# Minibinder variants against ADP compounds hydrolase NudE

The target was ADP compounds hydrolase NudE from Pseudomonadota.

Target sequence: MSPVPQIQKVQPLMQSRLFAIEAVDLLFENGQACTFERLVGQGEGAVMVVPVLSPERLLVVREYAVGVERYELGFVKGRIDAGESPEEAARRELREEIGLDARRLDILKTVSLTPAYSNYRTHLFMASELFPSPLTGDEPEPLEIIEWPTGELARLREASDFTDARSVLATYLFEERIAI

Starting minibinder sequence: SLDEKYAEFFAQFGLTPEEIQAAIERVAAGDPEIEDRMAALLKAKGFGPVAIQAFLIFLRQYRRER

All structures and binding outcomes described here were predicted by computation, and none was measured.

## The binding face of helix 4

The first candidate carried p.Ile57Lys in binder helix 4, and it ranked far worse than the starting design, which served as the initial reference. Binder Ile57 had rested against target Leu53, Leu59 and Ile145, whereas the lysine variant could not be placed reliably on the target. Burying a charge among these hydrophobic side chains was probably too costly.

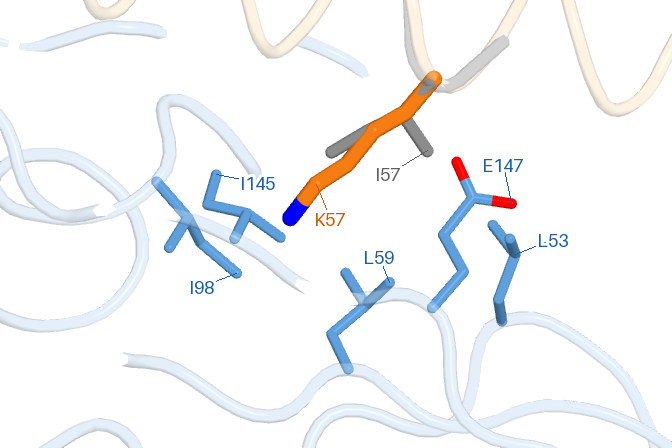
The p.Ile57Lys variant is laid onto the reference pose near target Leu53, Leu59 and Ile145, with the old side chain in gray, the new one in orange and target residues in blue. Each close-up shows one of several predicted models, with close polar atoms joined by dashes; some don't hold up in repeat predictions, and the text doesn't count them.

With p.Val50Thr, earlier in the same helix, predicted binding was improved. Threonine kept valine's contact with target Ile98, and binder Gln53 gained a hydrogen bond to the backbone of target Ile145. A side chain of similar shape but greater polarity may have let the helix settle more favorably. This candidate became the reference.

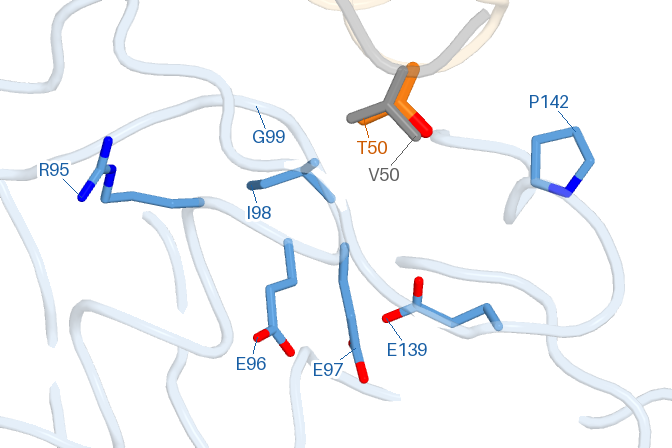
Substitution p.Val50Thr is shown with target Glu97, Ile98, Glu139 and Pro142.

The p.Phe58Tyr candidate was inferior by the score and was set aside. In helix 4, Phe58 had lain against target Leu100, Leu130, Phe131 and Pro132. Tyrosine gave up the packing with Leu130 but hydrogen-bonded to the backbone of target Leu130 and Phe131, while binder Ala54 reached target Leu100. The new bonds may not have repaid the cost of stripping water from the hydroxyl.

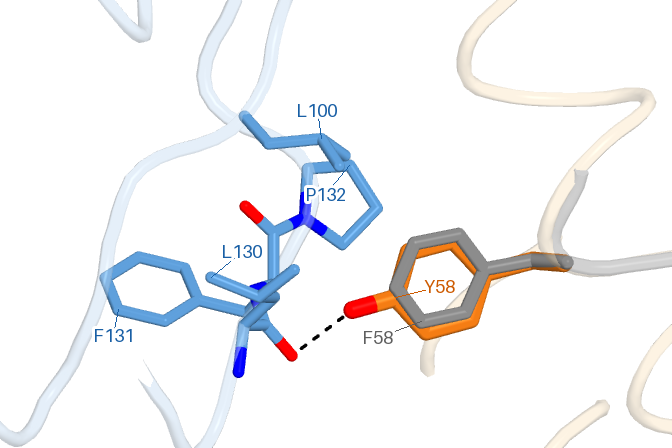
Target Leu100, Leu130, Phe131 and Pro132 are drawn around p.Phe58Tyr.

Predicted binding was far weaker with p.Gln61Tyr, further along helix 4. Both side chains touched target Leu53, and binder Ala51 gained contact with target Pro134. However, binder Ile57 lost target Leu59, and binder Gln53 lost its bond to the backbone of target Ile145. The ring may have shifted the helix away from these partners.

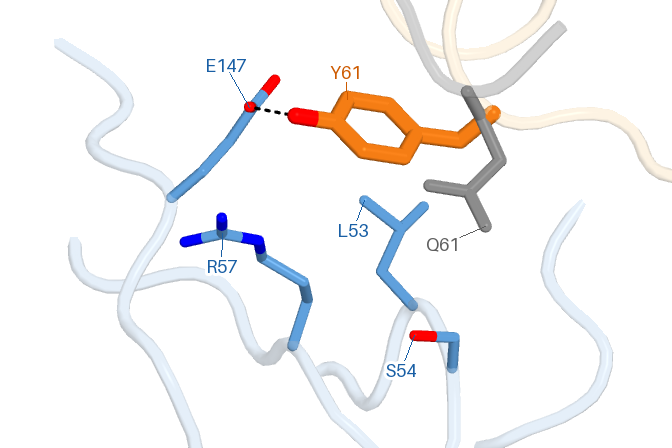
Substitution p.Gln61Tyr appears beside target Leu53, Ser54, Arg57 and Glu147.

Substitution p.Gln53Met was expected to hurt binding. The binder's glutamine had hydrogen-bonded to the backbone of target Leu143 and Ile145. Methionine only packed against those residues and target Pro142, while binder Ala51 picked up target Pro134. This stretch of backbone apparently preferred a polar partner, and the reference kept Gln53.

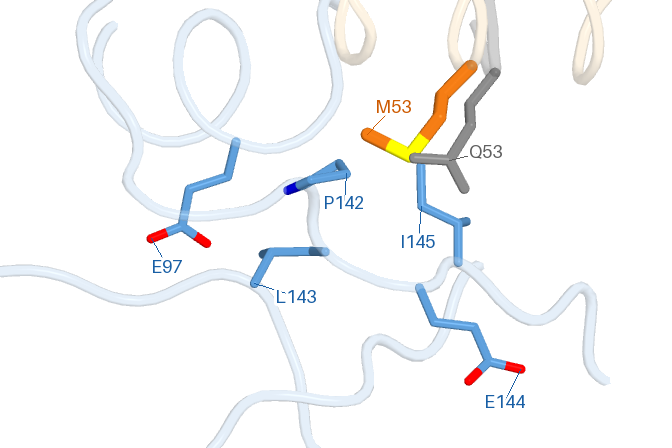
Substitution p.Gln53Met is shown with target Pro142, Leu143, Glu144 and Ile145.

## Helices 1, 2 and 4

The combination p.Phe9Gly + p.Phe58Ala ranked worse than the reference. Phe9 in binder helix 1 had leaned on target Pro132, which glycine scarcely reached. Binder Ala58 retained target Pro132 but lost Leu100, Leu130 and Phe131. Elsewhere, binder Phe13 gained target Pro134, and binder Gln53 lost its bond to target Ile145. Lost hydrophobic surface or a helix loosened by glycine could explain the result, but the two substitutions were not separated.

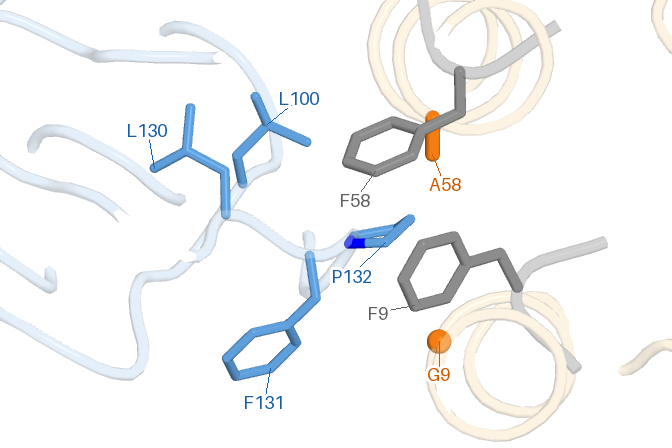
The pair p.Phe9Gly + p.Phe58Ala is drawn with target Leu100, Leu130, Phe131 and Pro132.

For p.Thr50His + p.Arg64Ala, at opposite ends of helix 4, predicted binding was greatly reduced. Binder Thr50 had touched target Ile98, and binder Arg64 had formed a salt bridge with target Glu147 while lying against the like-charged target Arg57. The variant had no dependable binding position. Crowding by histidine, loss of the salt bridge, or both may have been responsible.

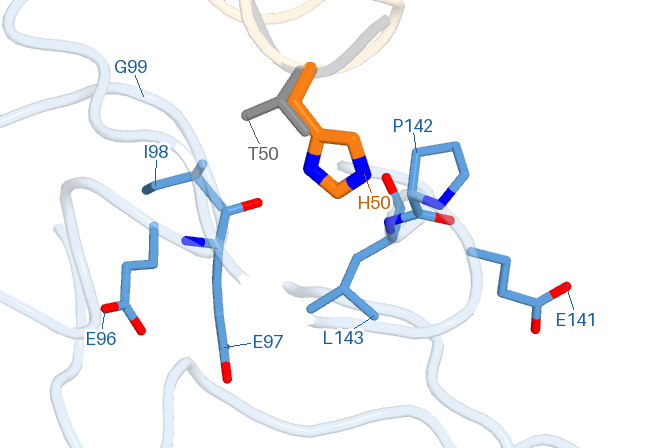
Substitution p.Thr50His is superimposed on the reference pose near target Glu97, Ile98, Pro142 and Leu143.

Pairing p.Phe9Lys + p.Ala23Leu gave weaker predicted binding. Lysine merely grazed target Leu130 and Pro132 where phenylalanine had packed against the proline, although binder Ala51 gained target Pro134. Position 23, in binder helix 2, made no persistent target contact in either form. Loss of the ring was therefore the likelier cause, though an effect of leucine on the fold remained possible.

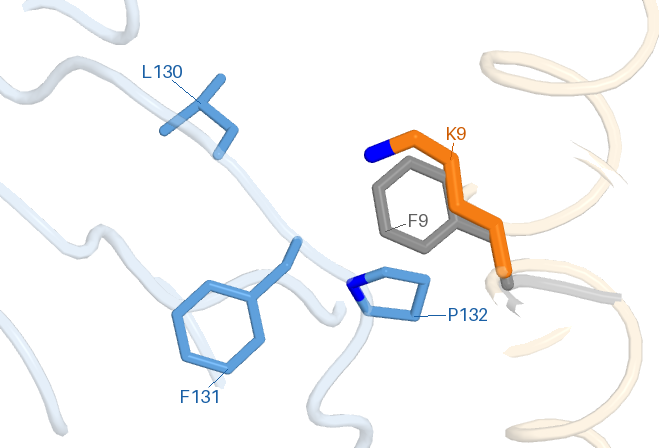
Target Leu130, Phe131 and Pro132 are shown beside p.Phe9Lys.

The candidate with p.Ile57Val + p.Arg64Gly was far inferior by the score, and its placement on the target was uncertain. Valine shortened the side chain that had reached target Leu53, Leu59 and Ile145. Glycine removed a salt-bridge partner of target Glu147 and also tends to destabilize helices. Either change could have mattered, and the reference still carried only p.Val50Thr.

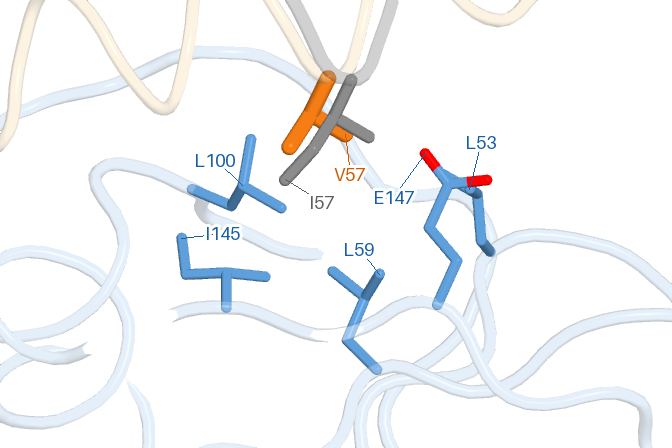
Substitution p.Ile57Val appears among target Leu53, Leu59, Leu100 and Ile145.

## The surfaces around target Pro132 and Leu53

With p.Phe9Tyr, predicted binding was greatly improved. Tyrosine kept the contact with target Pro132 and extended it to Phe131. Binder Phe13 also gained target Pro134, and binder Thr50 formed a hydrogen bond with target Glu139. Aromatic rings stack well on proline, and since the new hydroxyl showed no hydrogen bond to the target, the benefit may have come from better seating of both helices. This candidate became the reference.

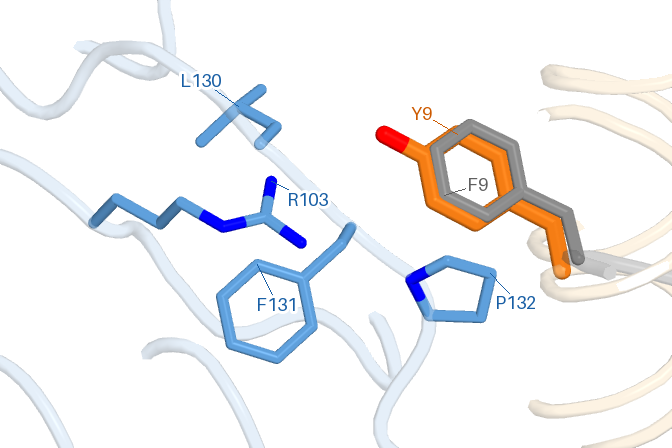
Substitution p.Phe9Tyr is drawn with target Arg103, Leu130, Phe131 and Pro132.

The p.Tyr9Trp + p.Ala51Val candidate ranked far worse. Tryptophan met target Phe131 and Pro132 as tyrosine had, while valine in helix 4 pressed against target Pro134, which alanine had only brushed. Binder Phe13 lost that proline, and binder Thr50 lost its bond to target Glu139. Added bulk at either site may have displaced these interactions.

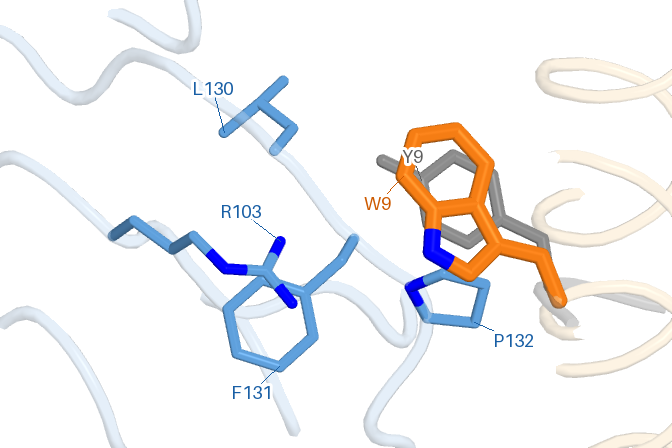
Target Arg103, Leu130, Phe131 and Pro132 are shown around p.Tyr9Trp.

Substitution p.Gln61Val made predicted binding much weaker. Valine preserved the contact with target Leu53, yet binder Ile57 lost target Leu59 and binder Gln53 lost its bond to target Ile145. Tyrosine at position 61 had brought the same losses, suggesting that flexible, unbranched glutamine positioned helix 4 better than either a ring or a short, branched side chain.

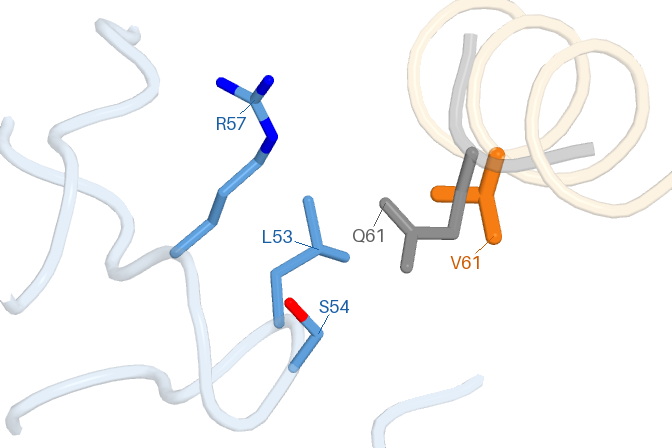
Substitution p.Gln61Val is shown near target Leu53, Ser54 and Arg57.

Exchanging the helix 1 aromatics through p.Tyr9Phe + p.Phe13Tyr was expected to hurt binding severely. Binder Phe9 still touched target Phe131 and Pro132, but binder Tyr13 kept Pro132 while losing Pro134. Binder Thr50 lost its bond to target Glu139 and binder Ala54 left target Gly99, although binder Ile57 gained target Glu147. Undoing the favorable Tyr9 probably contributed, so the effect of Tyr13 itself was unclear. The reference stayed as it was.

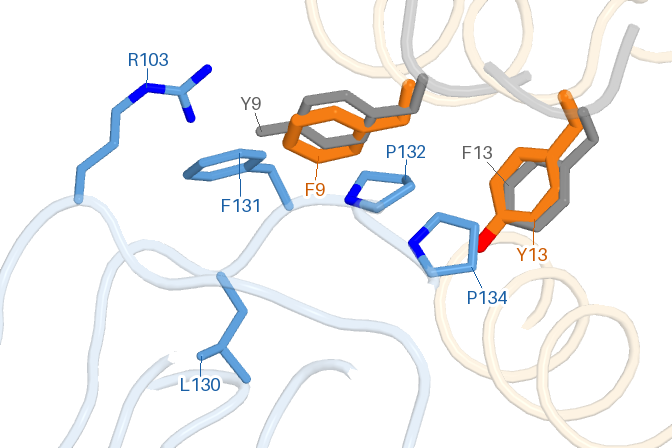
The pair p.Tyr9Phe + p.Phe13Tyr appears with target Phe131, Pro132 and Pro134.

The combination p.Arg26Gly + p.Phe58Leu was superior by the score. Position 26, in binder helix 2, had no lasting target contact before or after. In the reference, binder Phe58 had touched target Leu53, Leu100, Leu130, Phe131 and Pro132, of which leucine kept only Pro132. Meanwhile, binder Ala54 gained target Leu100 and binder Ile57 gained target Glu147. A smaller hydrophobic residue may have let helix 4 approach more closely, but neither substitution was tested alone. Both were carried into the new reference.

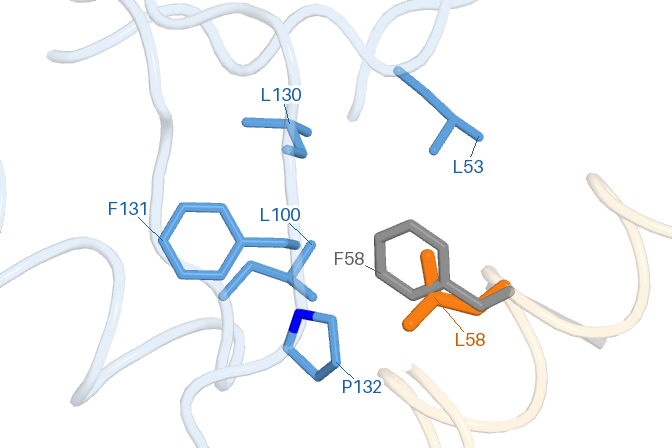
Substitution p.Phe58Leu is drawn with target Leu53, Leu100, Leu130, Phe131 and Pro132.

## The loop before helix 4

Predicted binding was reduced by p.Gly48Arg. The binder's loop glycine had made glancing contact with target Glu139, and arginine only skimmed target Thr136. Binder Thr50 lost its backbone and side-chain hydrogen bonds to target Glu139, and binder Ala51 replaced Phe13 against target Pro134. Glycine may have allowed a turn that presented Thr50 to the glutamate, and it was retained.

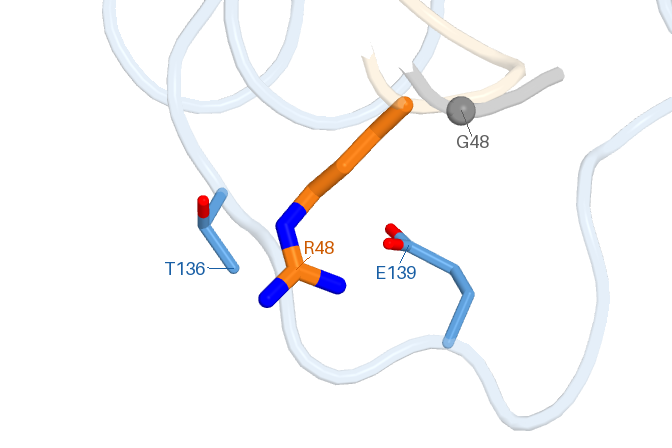
Substitution p.Gly48Arg is shown with target Thr136 and Glu139.

## The whole interface

The best design overall carried p.Phe9Tyr + p.Arg26Gly + p.Val50Thr + p.Phe58Leu. It ranked far better than the start, and its interface was predicted with confidence.

Final sequence: SLDEKYAEYFAQFGLTPEEIQAAIEGVAAGDPEIEDRMAALLKAKGFGPTAIQAFLILLRQYRRER

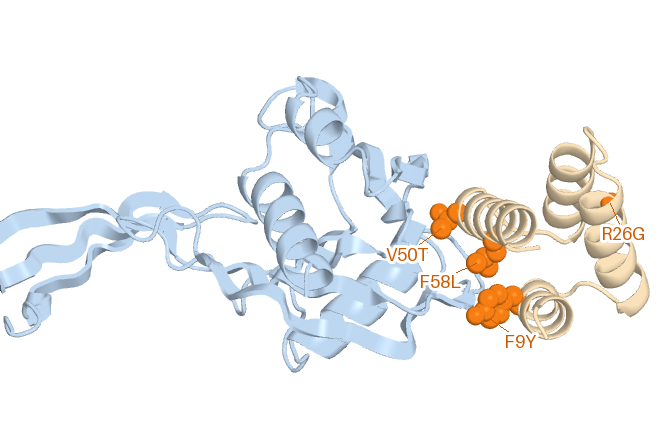
The final complex is shown with the target in pale blue, the binder in pale orange and the side chains that differ from the start as orange spheres.

The predictions favored a binder whose helix 4 combined a hydrophobic center with polar contacts on either side. At the center, binder Ile57 met target Leu53, Leu59 and Ile145, and the small binder Ala54 fitted against target Gly99 and Leu100. On one side, binder Thr50 bonded to target Glu139 and binder Gln53 to the backbone of target Leu143 and Ile145. On the other, binder Gln61 lay against target Leu53, and binder Arg60 and Arg64 paired with target Glu147. Around target Pro132, the preferred binder residues were the aromatics Tyr9 and Phe13 and the nonpolar Leu58, the last assessed only together with Gly26.

The predictions disfavored lysine at binder position 57, methionine at 53, tyrosine at 58, tyrosine or valine at 61, and arginine in place of Gly48. Paired substitutions argued more tentatively against removing the ring at binder position 9, enlarging positions 9, 50 or 51, shortening Ile57 or giving up Arg64.